# Mutations in a minibinder against a DUF1643 protein

The target was a bacterial DUF1643 domain-containing protein.

Target sequence: MSGDDLFASSSDASICGCGRHRYRLSRRWGSKGGPTATFIMLNPSTADADVDDPTIRRCIGFARREGCTGLVVVNLYAWRATKPADLWTADDPVGPENDEAISGALRLARLHGGPVIAAWGAHARSDRVGAVRELTRGVVALTCLGVTEGGHPRHPLYVRGDQPLVELPHPSP

Starting binder sequence: NFEEYLEEMRKELKEEFKGMSEKQKEKYLEKYEEFKVKYLEEPDPEDEKYLLGFIKLIDEVKDEN

This is the structural model for those sequences.
Amino acid sequence: MSGDDLFASSSDASICGCGRHRYRLSRRWGSKGGPTATFIMLNPSTADADVDDPTIRRCIGFARREGCTGLVVVNLYAWRATKPADLWTADDPVGPENDEAISGALRLARLHGGPVIAAWGAHARSDRVGAVRELTRGVVALTCLGVTEGGHPRHPLYVRGDQPLVELPHPSP
Amino acid sequence: NFEEYLEEMRKELKEEFKGMSEKQKEKYLEKYEEFKVKYLEEPDPEDEKYLLGFIKLIDEVKDEN
Repeated sequence: MSGDDLFASSSDASICGCGRHRYRLSRRWGSKGGPTATFIMLNPSTADADVDDPTIRRCIGFARREGCTGLVVVNLYAWRATKPADLWTADDPVGPENDEAISGALRLARLHGGPVIAAWGAHARSDRVGAVRELTRGVVALTCLGVTEGGHPRHPLYVRGDQPLVELPHPSP
Repeated sequence: NFEEYLEEMRKELKEEFKGMSEKQKEKYLEKYEEFKVKYLEEPDPEDEKYLLGFIKLIDEVKDEN
């Protein structure tokens, strides 16, 4: 058996052998060489790998608005938790391959010129946010669909479709 | 303001639902129910108002068809 290509036209997901981590989810509706929007969210849901849920449909809308021909979702924590509290009891919520998956997505975003959109919300822990911001340093600029009162980048689901992308503020000293 | 947010988001959801086939709506609503379980148990502490507003709007819009 030679190498294989597991790409499906409507979805592509990188899930570990145990099924507990999803490192990447992608969708494409236009040219493979066109701009790709990269969303960095909190964690994957357990039900969204093969079907567009409301969140992914909103992300597609924002990506299309930005002139992108596809999207990629990566996460601060790759653990497929039903709720954020489950992340904090999980055995390795980040996942052993997650930093590499994020870095790979960021390099592709830099290559194709699509925006990288932070959208992880206020549940994110500051140490993990800092680690992921460090992965972006020198590679891409982070944008967001606005921030919460505490300065956290908002989840795309309940953001109006006309919300412009803005630069994600750097934390103050 | 929040009332303006609700008015605009309702329009967006109506347009999105009108653009879906019946099969697409069925899948969307199935995933929406799973989404509600996830987000209502532990809403984003700084965006709970917007989450609850969005849920109310989907519940209203889905029944208008």

All structures and binding changes here were computed from predicted interfaces, and none was measured.

## The binder's loop and helix 3

Introducing E46Y was predicted to lower binding sharply. In the loop between binder helices 2 and 3, Glu46 had rested against target Ala122 and Thr148, hydrogen bonding to Thr148 and the Gly150 backbone. Tyrosine lay against target Thr148 and Glu149 but made neither bond, suggesting that ring packing could not replace these polar contacts.

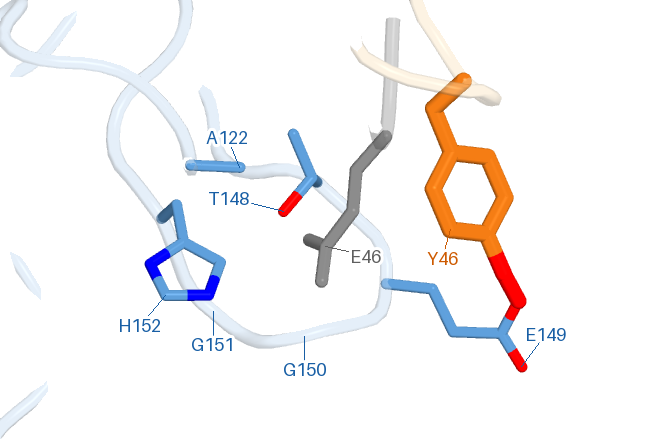
E46Y near target Ala122, Thr148, Glu149 and Gly150, with the old side chain gray, the new one orange and target residues blue. Only one of the repeated predictions is pictured each time, with dashes for its possible hydrogen bonds; only those that persist from model to model count as bonds in the text.

The F54Y mutant was scored against the incumbent, still the starting design, and its predicted binding was judged worse. Phe54, on binder helix 3, had contacted target Leu157 and Tyr158. Tyrosine kept Leu157 but exchanged Tyr158 for target Pro54. Its hydroxyl may have been poorly suited to this largely nonpolar patch.

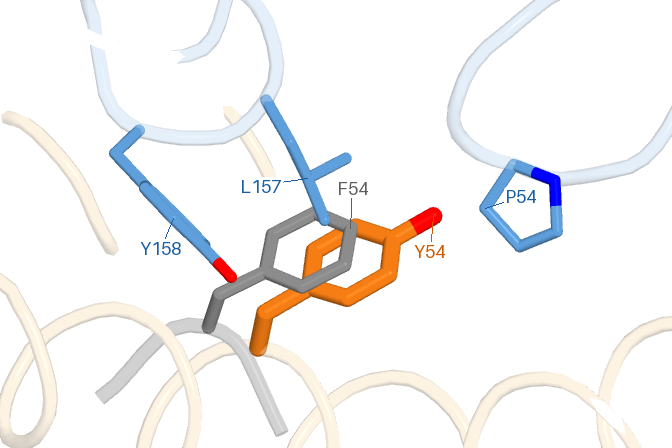
F54Y beside target Pro54, Leu157 and Tyr158.

In the model, L51V appeared to compromise binding severely. Leu51 of binder helix 3 had leaned on target Tyr158, whereas valine met target Pro54 in a different docking arrangement. The shorter, beta-branched side chain probably lacked the reach to preserve the original fit.

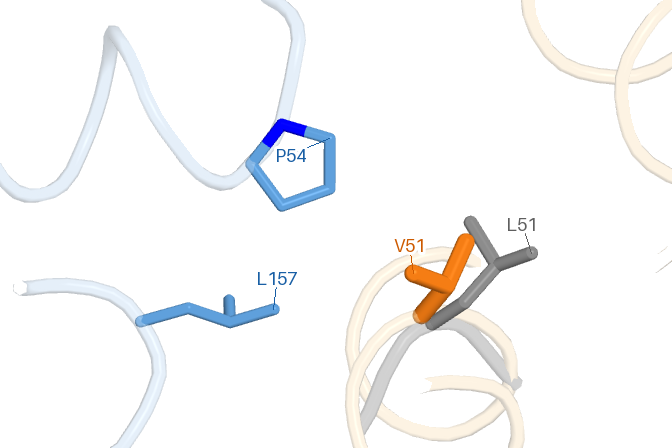
L51V with target Pro54 and Leu157, the old binder laid onto the new pose.

Scored the D47T mutant; predicted verdict: strongly detrimental. Asp47 in the binder's loop had formed a salt bridge with target Arg154 and sat against Tyr158. With threonine, the model could not place the binder reliably. Loss of the charge pair was a plausible cause.

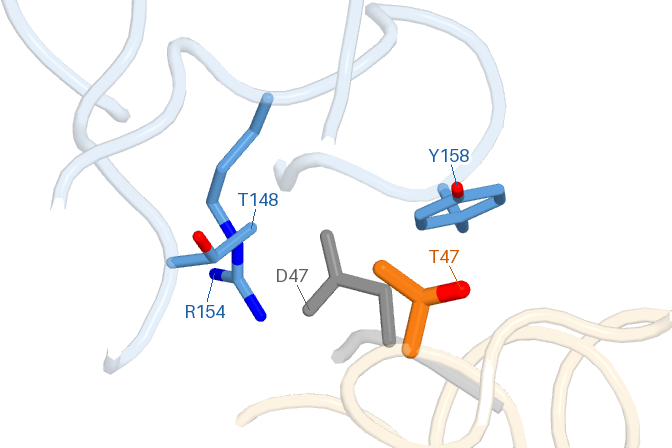
D47T laid onto the earlier design's pose, with target Thr148, Arg154 and Tyr158.

Introducing Y50L was predicted to weaken binding. Tyr50 on binder helix 3 had lain against target Arg154, while leucine only grazed Arg154 and Tyr158. An aromatic ring offers arginine a broad, flat face, which a branched aliphatic side chain presumably could not reproduce.

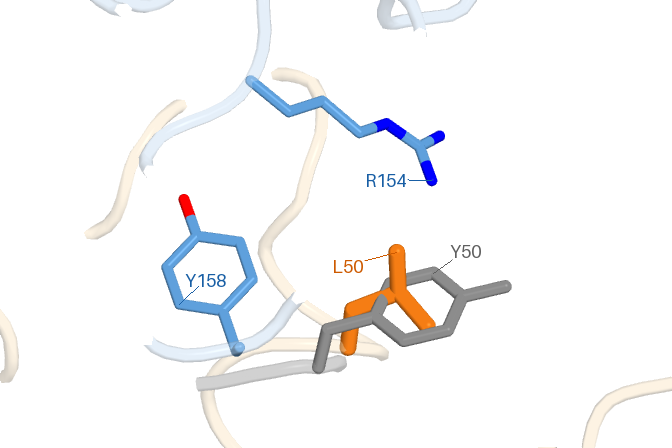
Y50L next to target Arg154 and Tyr158.

The D47S mutant was compared with the incumbent, and its modelled binding was judged far worse. The binder docked differently, leaving serine at the fringe of target Leu157 and Tyr158, without the salt bridge to Arg154. Both serine and threonine had now fared badly, pointing to a need for the negative charge.

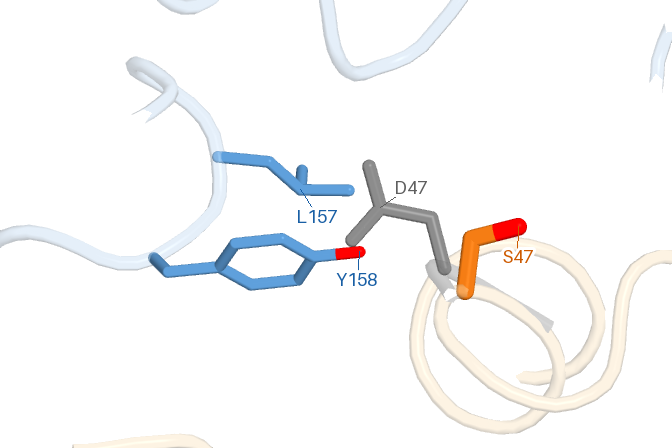
D47S with target Leu157 and Tyr158, the old binder laid onto the new pose.

## The loop and its flanking helices

By the prediction, P45K appeared to compromise binding. Pro45 in the binder's loop had nestled against target Ala122 and His123, but lysine found no lasting partner. Proline likely contributed both a compact contact surface and a restraint on the loop's shape.

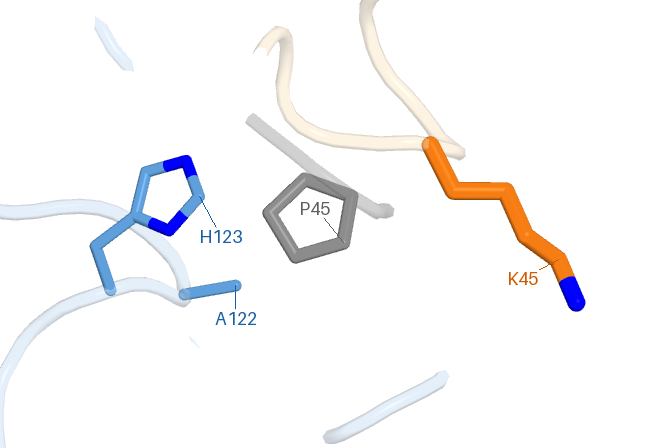
P45K near target Ala122 and His123.

Scored the P43V mutant; predicted verdict: roughly neutral, so the incumbent stayed. The backbone of binder Pro43 had hydrogen bonded to target His123. The binder shifted with valine at this loop position, and the new side chain met target Tyr158, perhaps offsetting the lost bond.

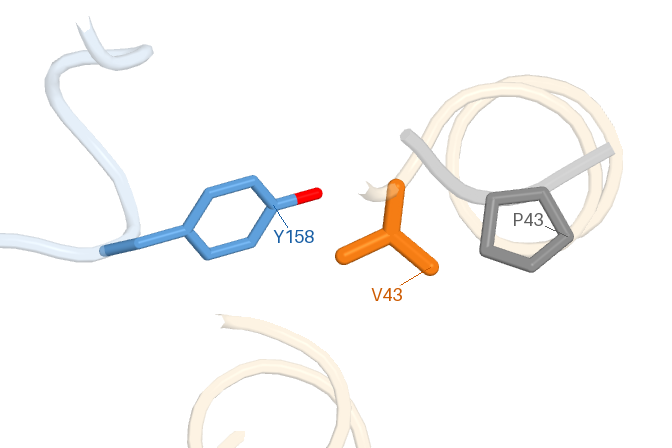
P43V beside target Tyr158.

Introducing E46W was predicted to reduce binding greatly, and no dependable docking arrangement emerged. Tryptophan lacks the carboxylate of binder Glu46, the residue that had bonded to target Thr148 and Gly150. As with tyrosine, a bulky aromatic seemed a poor match for this target loop.

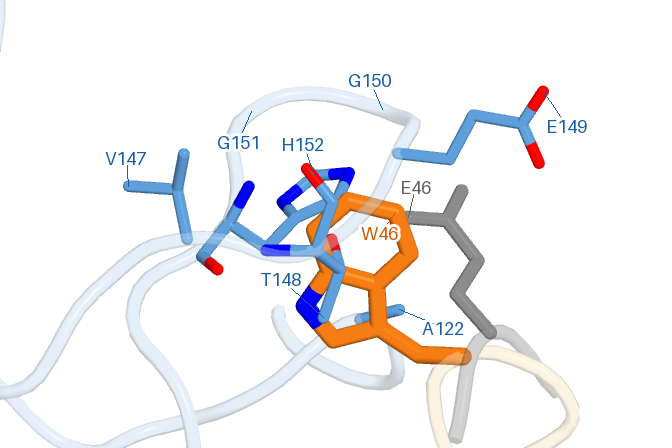
E46W laid onto the earlier design's pose, with target Ala122 and Val147 through His152.

The Y50Q mutant was scored against the incumbent, and its predicted binding was judged far worse. The binder's placement became too uncertain to assign new contacts. Neither polar glutamine nor nonpolar leucine had substituted for binder Tyr50, consistent with target Arg154 favoring an aromatic neighbor.

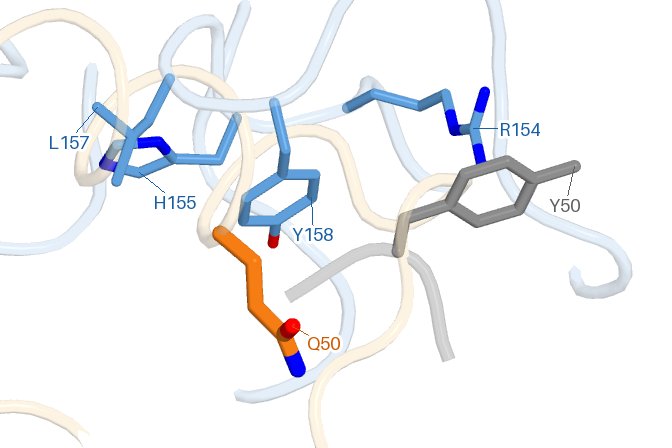
Y50Q laid onto the earlier design's pose, with target Arg154, His155, Leu157 and Tyr158.

In the calculation, K38H appeared to impair binding. Lys38 on binder helix 2 had touched target Thr82. Histidine kept that contact, reached target Lys83 and hydrogen bonded to the backbones of Ala81 and Thr82. These added contacts did not explain the decline.

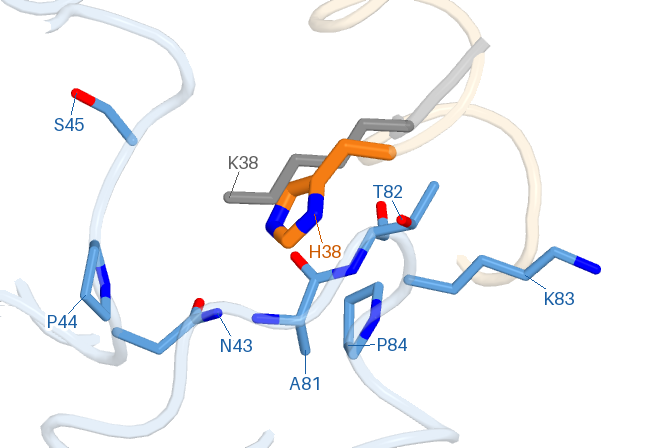
K38H among target Ala81, Thr82, Lys83 and Pro84.

Scored the E42K mutant; predicted verdict: detrimental. Glu42 in the binder's loop had lain along target Pro84 and Ala85 and hydrogen bonded to the Ala85 backbone. Lysine retained only the bond from its own backbone to target His123. Its side chain cannot accept a hydrogen bond as glutamate's does, which may account for the loss.

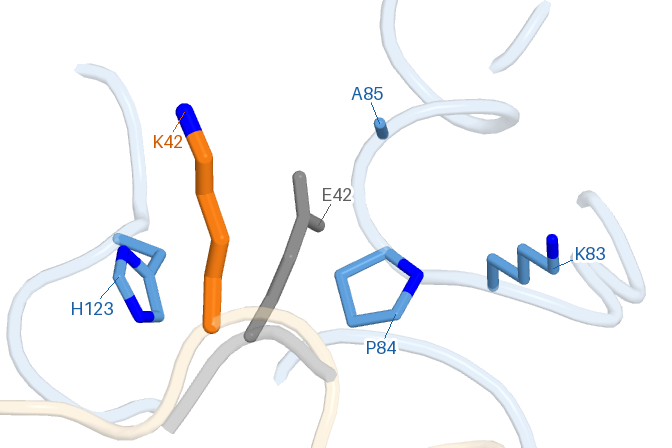
E42K near target Lys83, Pro84, Ala85 and His123.

Introducing E46Q was predicted to lower binding steeply. Glutamine preserved the packing against target Ala122 and Thr148 and the hydrogen bond to Thr148, but lost the bond to the Gly150 backbone. Since even a near match in size fared badly, the carboxylate itself seemed to be what all three replacements lacked.

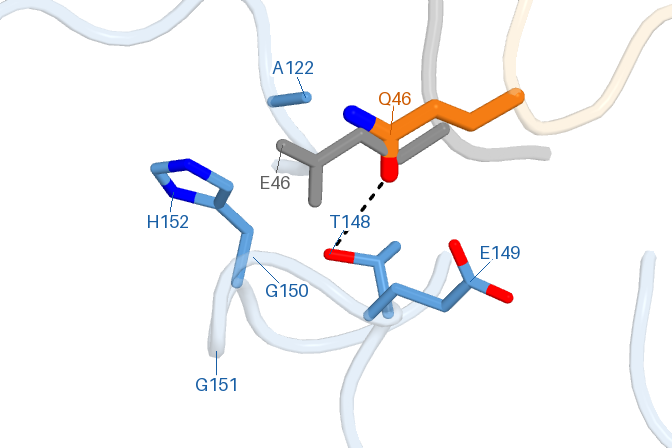
E46Q beside target Ala122, Thr148 and Gly150.

## The helical face and the contact at target Ala122

The M9D mutant was set against the incumbent, and its computed binding was judged far worse. Met9 on binder helix 1 had fitted among target Arg58, Tyr158 and Arg160. Aspartate yielded no trustworthy complex despite the nearby arginines, suggesting that a long nonpolar side chain mattered more here than an opposite charge.

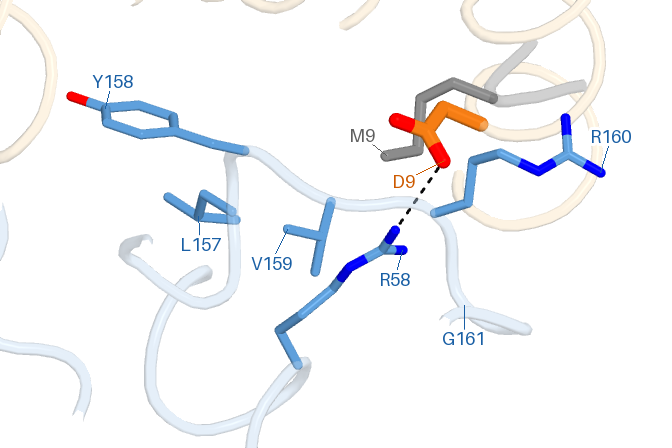
M9D laid onto the earlier design's pose, with target Arg58, Tyr158 and Arg160.

In the model, I58V appeared to boost binding, and this mutant became the incumbent. Neither isoleucine nor valine at this site on binder helix 3 made sustained contact with the target. Elsewhere, binder Tyr5 moved its hydrogen bond from the backbone of target Tyr158 to that of Leu157, but the same switch had occurred in losing mutants such as F54Y and P45K. The contacts therefore left the gain unexplained, although an indirect effect on helix packing was possible.

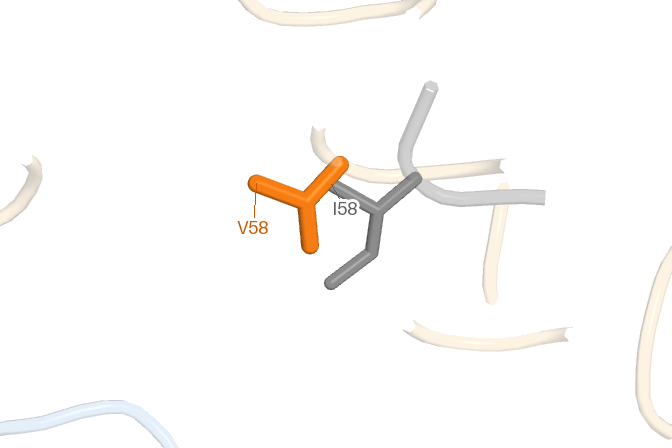
I58V, with no target residue close enough to be drawn.

Scored F35L on top of I58V; predicted verdict: beneficial, making the double mutant the incumbent. On binder helix 2, leucine covered target Pro54 and Leu157 just as Phe35 had. Some contacts seen in the starting design returned: binder Glu12 bonded to the target Gly161 backbone, binder Tyr39 bonded to target His155, and binder Tyr50 met target Arg154. The smaller hydrophobic residue may have let the surrounding interface settle more closely.

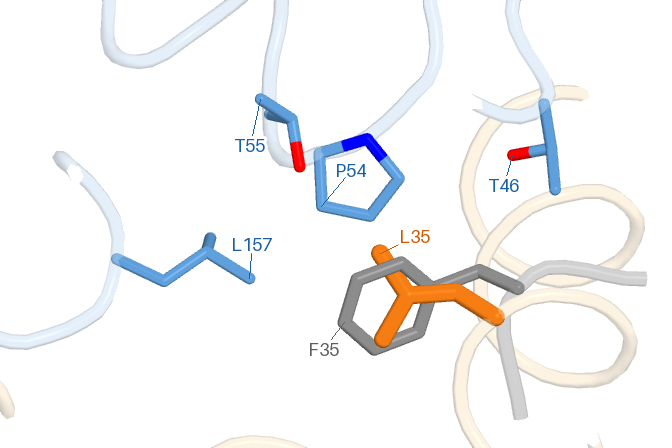
F35L with target Thr46, Pro54, Thr55 and Leu157.

Introducing D44N into the double mutant was predicted to lower binding sharply. Asp44 in the binder's loop had hydrogen bonded to the backbone of target Ala122; asparagine stayed in contact but lost the bond. Binder Glu42 also lost its packing against target Pro84 and His123, and binder Pro43 its backbone bond to His123. The aspartate may thus have helped seat this whole stretch of loop.

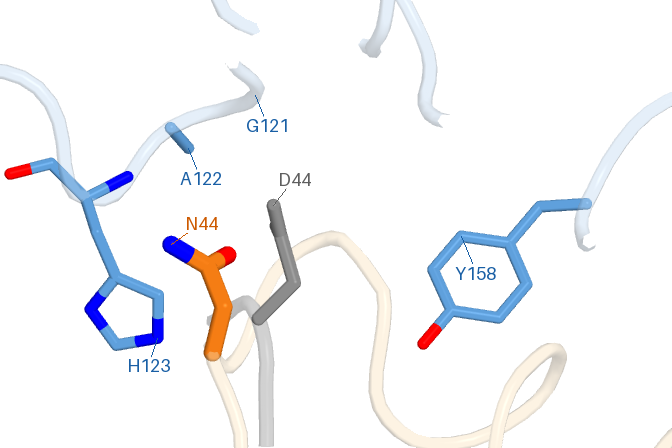
D44N near target Gly121, Ala122, His123 and Tyr158.

## The whole interface

The best design was F35L/I58V, with predicted binding far better than that of the starting design and a confidently modelled interface.

Final binder sequence: NFEEYLEEMRKELKEEFKGMSEKQKEKYLEKYEELKVKYLEEPDPEDEKYLLGFIKLVDEVKDEN

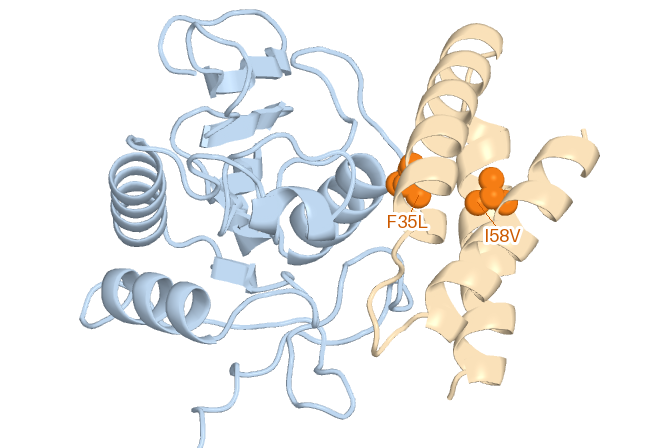
The final complex, with the target pale blue, the binder pale orange and the F35L/I58V side chains as orange spheres.

The predictions favored an acidic binder loop: Asp44 at the target Ala122 backbone, Glu46 at target Thr148 and Gly150, and Asp47 paired with target Arg154. Every replacement tried at these sites was very costly, even the conservative amides. Binder Glu42 and Pro45 were each preferred over lysine, while position 43 tolerated valine.

On the helices, the predictions favored nonpolar and aromatic side chains of suitable size: binder Met9 by target Arg58, binder Tyr50 against target Arg154, and binder Leu35, Leu51 and Phe54 over the target patch of Pro54, Leu157 and Tyr158. Smaller hydrophobic residues helped at binder position 35 and, away from direct contact, at 58. The changes to avoid, by these predictions, were shortening binder Leu51, removing the ring of Tyr50, adding a hydroxyl to Phe54, placing aspartate at 9 or histidine at 38, and giving up the loop's carboxylates.